Student: The target is coenzyme PQQ synthesis protein D (PqqD) from Acidobacteriaceae.

Target sequence: MLTGNTTVQRVSHTIDAEFQDSLIMLDPVRGKYLALNAVGRRIWQLLEEPTTVDRLSATLLMEFDVPPTTCLDETRQLLERLSALELLQIDSHG

Starting nanobody, numbered sequentially: QVQLVESGGGSVQAGGSLRLSCAASGVIPSAPVGGWFRQAPGKQREFVAAIIVLSGSTYYADSVKGRFTITRDNAKNTMYLQMDSLKPEDTAVYYCNAAWGVGPYNLDDYWGQGTQVTVSS

Predicted structure:
């Protein structure tokens, strides 16, 4: 479970293509594609450098007109999805 | 129904060249990314090359960089893989693929049936 102070960073091996407001990503290791909407694309950009779930959510709240609990919830859901796809590095301590 | 068909495979001596083609049939949406993968017997499918349609940017596996070239003819909706300086380790079934988004979270990815490339020493 990701906490607000958990450090996360995206992998760098995907091939990324913009398509309208979306991001289409090819993971060449697994031969899989992923689509991200505008908010997900922005999260992916912010993940280029190590950051925390709290910092991501705070940034998104300044850039998008969304309720704070919704923003945090959807950010966590996307990060968990990226982790399950092995596209996210997580600094966790047991 | 979109179908991808590879052609141009065959047998060649080491150091030779082949050009693979990937043609799409049916009603074809504009795919933002197209690619080539290959699978040798007993191995997992591996990435070979990709091209981003709008920018023309290309990407290659390290094992083929400098020897293989991916291109696309948008008017013919056909993607090509030029393979030069072929080595026996390039022997594999080569698959083309393309992905097309039908929504922000859903993709349709299309794969061909594959074409055999055999490189003799």

The structures and outcomes we discuss are unverified predictions from a model, not measurements.

The binder's Pro32, in CDR1, packs against the target's Phe19 and Ile24. Suppose Pro32→Asp were present. Would the nanobody be predicted to bind more poorly?

Tutor: Yes, more poorly, and the model cannot place this variant on the target with confidence. A charged side chain probably suits those hydrophobic residues badly. The starting design remains the running best.

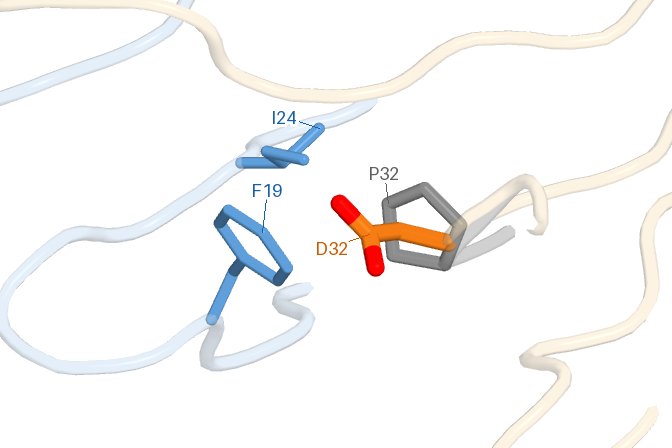
Pro32→Asp beside the target's Phe19 and Ile24, with the old side chain gray, the new one orange and target residues blue. Here and below, any dashes link polar atoms that lie close in one sampled model; the description keeps to bonds found in a majority of the models.

Student: The binder's Gly101, in CDR3, has no consistent contact with the target. Hypothetically, would Gly101→Leu make predicted binding worse or better?

Tutor: Better. Leucine reaches the target's Phe19 and Ile24, probably covering nonpolar surface that glycine, lacking a side chain, leaves open. This variant becomes the running best.

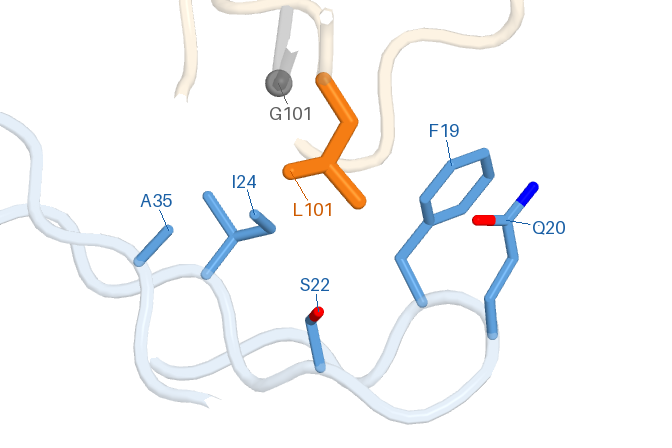
Gly101→Leu with the target's Phe19, Ser22 and Ile24.

Student: Also in CDR3, Tyr105 touches and hydrogen-bonds to the target's Asn37. Is predicted binding better after Tyr105→Asp, or not?

Tutor: Better, yes. Aspartate gives up that hydrogen bond but rests against both Leu36 and Asn37 of the target. A short polar side chain may fit here more easily than a large ring, though the contacts don't settle why. Asp105 joins Leu101 in the running best.

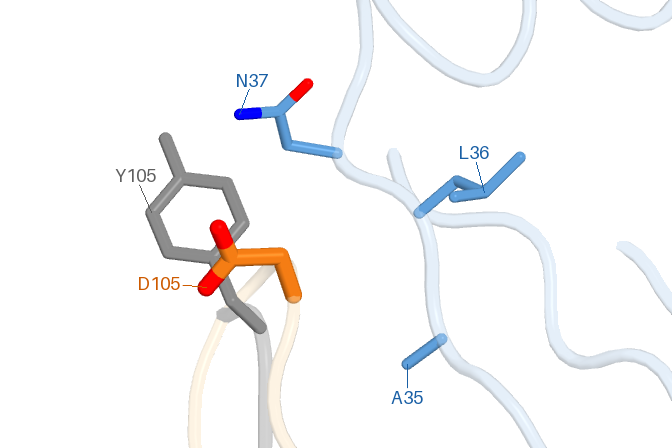
Tyr105→Asp with the target's Ala35, Leu36 and Asn37.

Student: Next to that Asp105, the binder's Asn106 only grazes the target's Ala35. Suppose Asp105→Tyr/Asn106→Asp were present. Would we expect a poorer binder?

Tutor: Yes, a poorer one. Tyr105 regains its hydrogen bond to the target's Asn37 but loses Leu36, and Asp106 still only grazes Ala35. The binder's Leu107 gains the target's Ile24, while its Leu101 and Pro104 lose Ser22 and its Ile52 loses Ile15. Restoring tyrosine could explain the decline, so Asp106 cannot be judged separately.

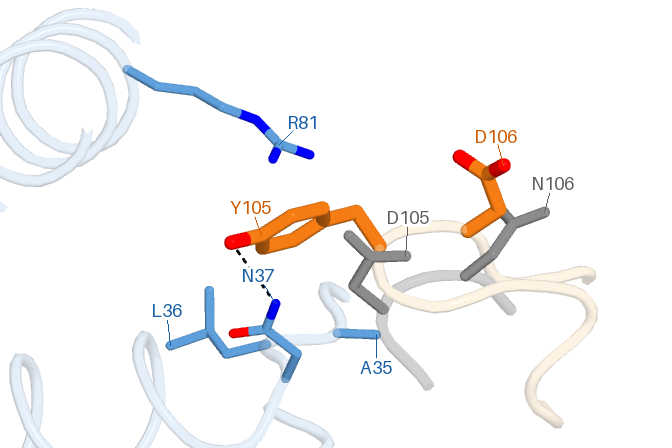
Asp105→Tyr/Asn106→Asp with the target's Ala35, Leu36, Asn37 and Arg81.

Student: Gly34 in CDR1 and Ala98 in CDR3 each brush the target's Tyr33. Would Gly34→Ser/Ala98→Asp make modelled binding worse or better?

Tutor: Worse. Neither new residue holds a contact with the target, although the binder's Phe47 picks up the target's Leu26. Larger, more polar residues may disturb the bases of these loops, but either substitution could be responsible.

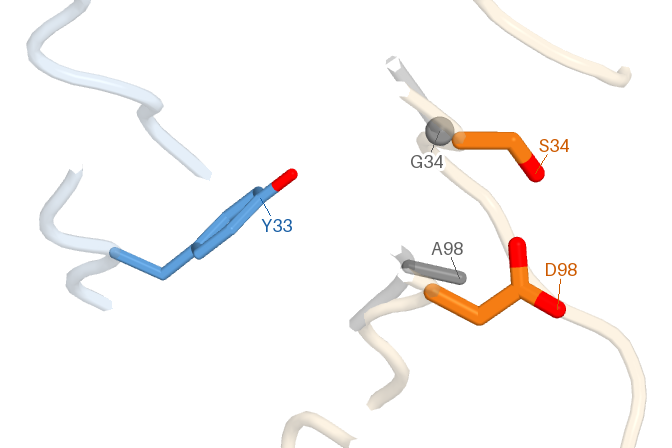
Gly34→Ser/Ala98→Asp near the target's Tyr33.

Student: In CDR2, Ile52 lies against the target's Ile15 and Ala17. Is computed binding better after Ile52→Phe, or not?

Tutor: No, it's worse. The ring keeps both partners and adds the target's Asp16 and Ile24. Elsewhere contacts come and go, with the binder's Pro32 losing the target's Ile24 and its Asp109 losing Tyr33. The extra bulk probably shifts how the nanobody sits, so Ile52 stays.

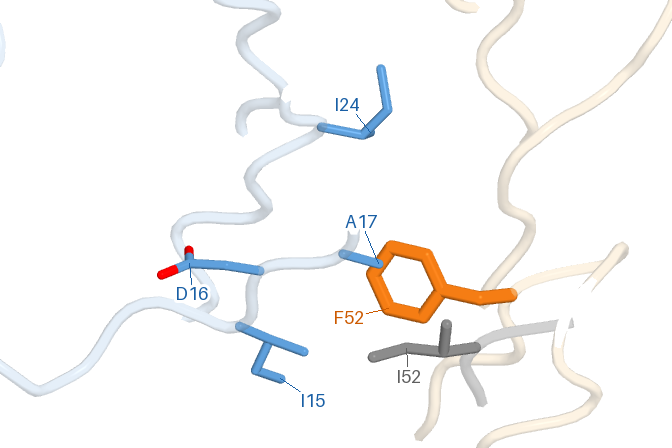
Ile52→Phe with the target's Ile15, Asp16, Ala17 and Ile24.

Student: Asn97, at the start of CDR3, packs against the target's Tyr33 and hydrogen-bonds to it. With Asn97→Val, would the predicted binder be poorer?

Tutor: Yes, poorer. Valine still touches that tyrosine, but its side chain cannot form a hydrogen bond. No other contact changes, so the missing bond is the likely cause.

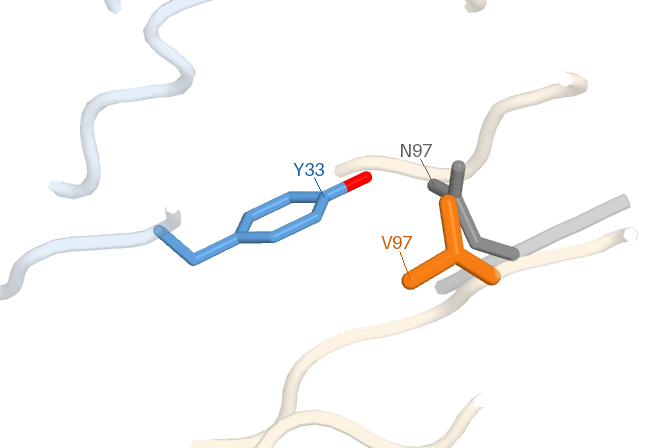
Asn97→Val beside the target's Tyr33.

Student: Back to the binder's Pro32, on the target's Phe19 and Ile24. Hypothetically, would Pro32→Val make predicted binding worse or better?

Tutor: Neither, it's about the same. Valine keeps both contacts, although the binder's Ile52 loses the target's Ile15. A compact nonpolar side chain seems to matter more here than proline's ring. The running best keeps Pro32.

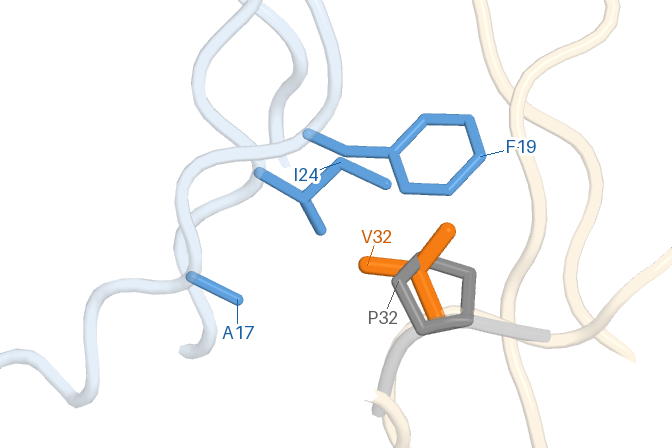
Pro32→Val with the target's Ala17, Phe19 and Ile24.

Student: Asp109, late in CDR3, leans on the target's Tyr33. Is modelled binding better after Asp109→Glu, or not?

Tutor: Not better, essentially unchanged. Glutamate brings the same charge to the same tyrosine, and its extra length finds no new partner. Asp109 stays.

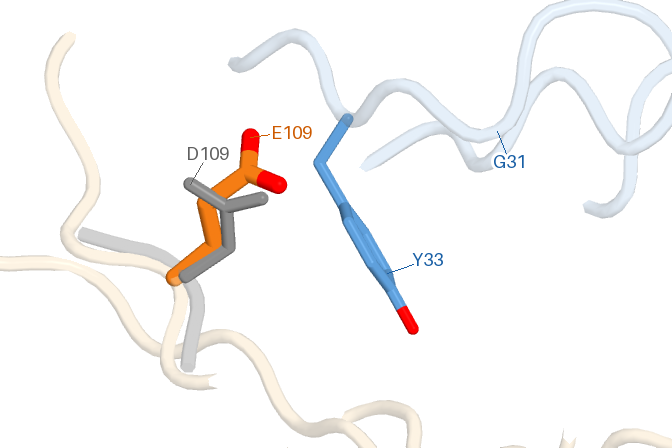
Asp109→Glu with the target's Gly31 and Tyr33.

Student: Val33 in CDR1 touches the target's Tyr33, and Ala50 in CDR2 only skims its Ile15 and Leu26. Suppose Val33→Ile/Ala50→Thr were present. Would we expect a poorer binder?

Tutor: No, a better one. The binder's Ile33 keeps the target's Tyr33 and extends to Ala17, while Thr50 settles against Ile15. These modest enlargements plausibly fill gaps over the target's strands, though their effects cannot be separated. Both enter the running best.

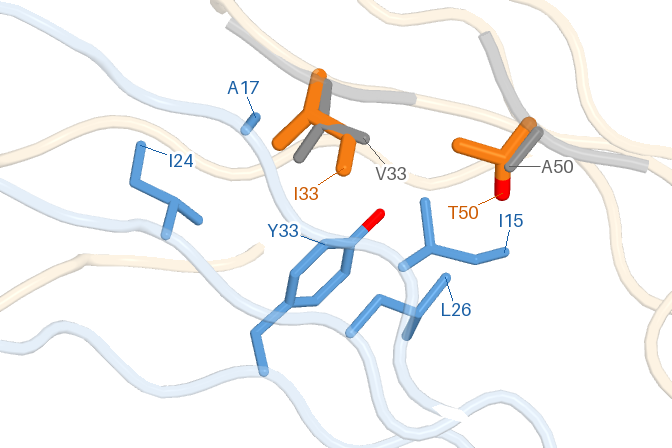
Val33→Ile/Ala50→Thr with the target's Ile15, Ala17, Ile24, Leu26 and Tyr33.

Student: In this running best, the binder's Ile52 rests on the target's Ala17. Would Ile52→Phe now make predicted binding worse or better?

Tutor: Much worse. Phenylalanine spreads across the target's Ile15, Asp16 and Ala17. The binder's Ile33 loses Ala17, and the target's Leu26 trades the binder's Phe37 for Phe47. The ring probably competes for space that the enlarged neighbours now use.

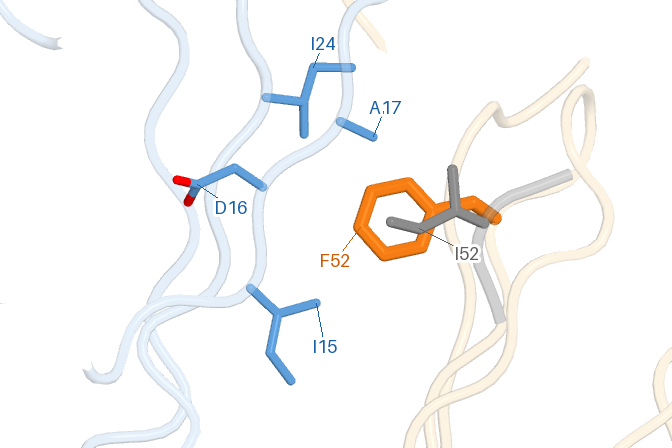
Ile52→Phe with the target's Ile15, Asp16, Ala17 and Ile24.

Student: The binder's Pro32 still sits on the target's Phe19 and Ile24. In this background, is computed binding better after Pro32→Asp, or not?

Tutor: No, it's worse. This time aspartate is placed against both residues, while the binder's Ile33 loses the target's Ala17. Since valine is tolerated here, the likely cost is taking a charged group out of water and pressing it against a nonpolar patch.

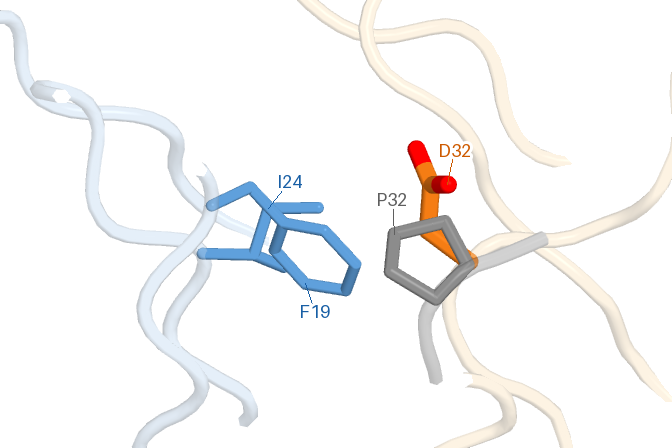
Pro32→Asp with the target's Phe19 and Ile24.

Student: Gly103, in CDR3, makes no lasting contact with the target. Suppose Gly103→Ala were present. Would the modelled binder be poorer?

Tutor: No, about as good as before. Alanine doesn't engage the target either. The binder's Pro104 gains packing on the target's Asn37 and its Asp105 loses Leu36, which suggests a small loop adjustment. Gly103 stays.

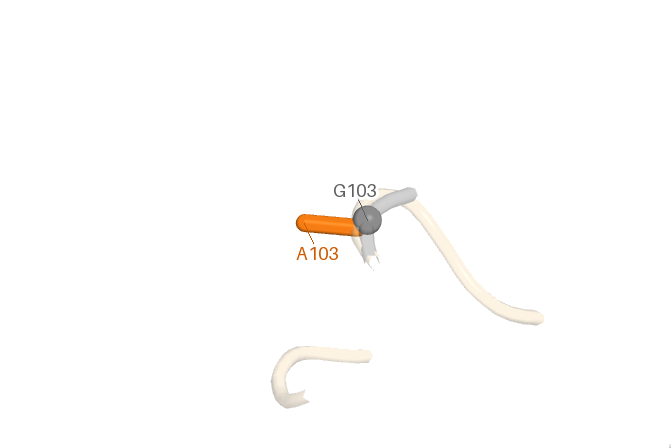
Gly103→Ala, with no target residue close enough to be drawn.

Student: The binder's Ile33 touches the target's Ala17 and Tyr33. Hypothetically, would Ile33→His make predicted binding worse or better?

Tutor: Worse. Histidine keeps both, and also packs against the target's Ile15 and Ile24 and hydrogen-bonds to their backbone. Meanwhile the target's Phe19 exchanges the binder's Pro32 for Ser30. The new bonds perhaps fail to repay the cost of burying a polar ring and shifting CDR1.

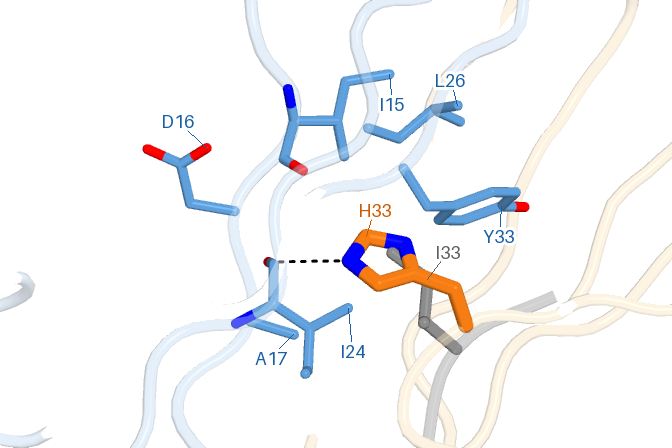
Ile33→His with the target's Ile15, Ala17, Ile24 and Tyr33.

Student: In CDR2, Ile52 contacts the target's Ala17, and Leu54 just brushes its Glu18 and Phe19. Is predicted binding better after Ile52→Phe/Leu54→Arg, or not?

Tutor: No, it's far worse. Arg54 lies against the target's Phe19, with no salt bridge to Glu18. Phe52 again covers the target's Ile15, Asp16 and Ala17, and the binder's Ile33 loses Ala17. Phe52 alone does comparable harm, so this says little about arginine.

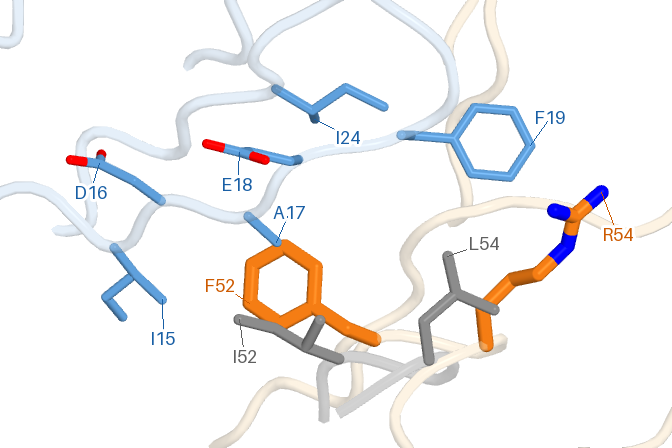
Ile52→Phe/Leu54→Arg with the target's Ile15, Asp16, Ala17, Glu18 and Phe19.

Student: Beside that same Ile52, the binder's Val53 has no stable target contact. Suppose Ile52→Phe/Val53→Thr were present. Would we expect a poorer binder?

Tutor: Yes, a far poorer one. Thr53 stays off the target too, and Phe52 takes up the same stretch of strand, again at the expense of the binder's Ile33. Threonine, shaped much like valine, probably frees no room for the ring.

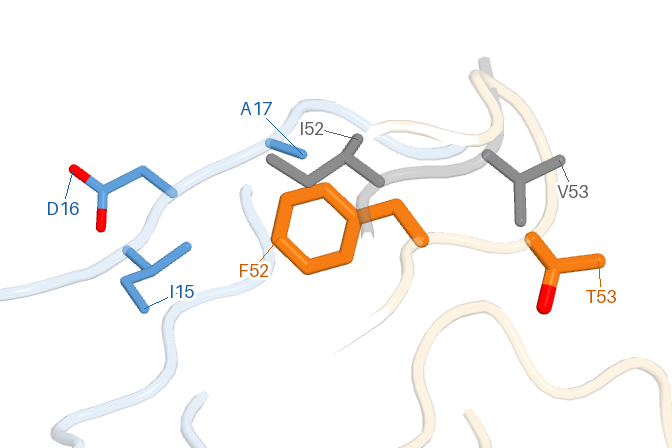
Ile52→Phe/Val53→Thr with the target's Ile15, Asp16 and Ala17.

Student: Ser57 in CDR2 also lacks a regular partner, while Ile52 has the target's Ala17. Would Ile52→Phe/Ser57→Gly make computed binding worse or better?

Tutor: Far worse. Gly57 finds no partner, Phe52 makes the same contacts, and the binder's Ile33 again loses Ala17. Whatever flexibility glycine adds does not appear to offset the ring's bulk.

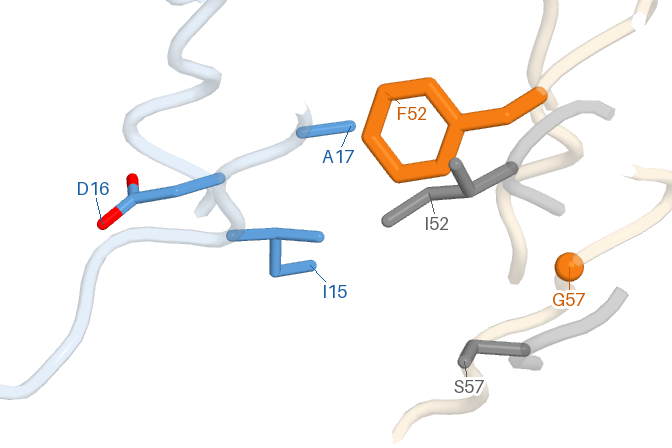
Ile52→Phe/Ser57→Gly with the target's Ile15, Asp16 and Ala17.

Student: In CDR3, Ala98 grazes the target's Tyr33, and Leu107 lies along its Tyr33, Leu34 and Ala35. Is predicted binding better after Ala98→Leu/Leu107→Tyr, or not?

Tutor: No, it's worse. Leu98 holds no target contact. Tyr107 trades the target's Leu34 for Ile24 and hydrogen-bonds to the backbone of Tyr33. Despite some gains elsewhere, the binder's Pro32 loses both Phe19 and Ile24 of the target. The added bulk may rearrange the loops, but neither substitution can be singled out.

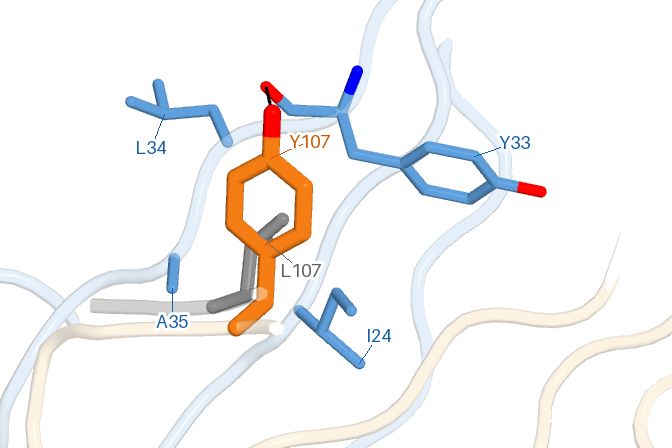
Leu107→Tyr with the target's Ile24, Tyr33, Leu34 and Ala35.

Student: Which design is best overall?

Tutor: The one carrying Val33→Ile/Ala50→Thr/Gly101→Leu/Tyr105→Asp. It is predicted to bind far better than the start, with a confidently modelled interface.

Final sequence: QVQLVESGGGSVQAGGSLRLSCAASGVIPSAPIGGWFRQAPGKQREFVATIIVLSGSTYYADSVKGRFTITRDNAKNTMYLQMDSLKPEDTAVYYCNAAWLVGPDNLDDYWGQGTQVTVSS

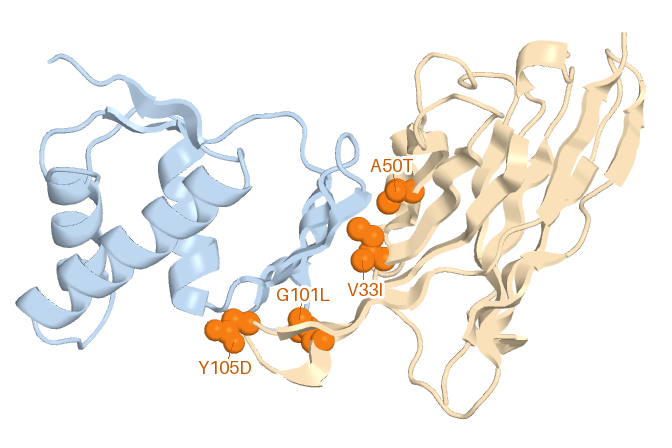
The whole final complex, with the target pale blue, the binder pale orange and side chains that differ from the start as orange spheres.

Student: What does this target want from a binder?

Tutor: The predictions favor close, mostly nonpolar packing across its strands. The target's Phe19 and Ile24 suit proline or valine at binder position 32 and leucine at 101. Its Ile15 and Ala17 suit moderately sized side chains: Ile33 with Thr50, and Ile52. The binder's Phe37, Phe47 and Tyr59 complete the cover over the target's Ile15, Leu26 and Pro28, though no variant tests them.

The target's Tyr33 is a hub, met by the binder's Ile33, Ala99, Leu107 and Asp109, with a hydrogen bond from Asn97 that is worth keeping. Beside the target's Leu36 and Asn37, aspartate is favored over tyrosine at binder position 105, and the backbone of the binder's Pro104 hydrogen-bonds to the target's Ser22 and Asn37.

The predictions argue against aspartate at binder position 32, histidine at 33, valine at 97 and especially phenylalanine at 52. Extra contacts or hydrogen bonds are no guarantee of better predicted binding, particularly when neighbouring residues lose their partners.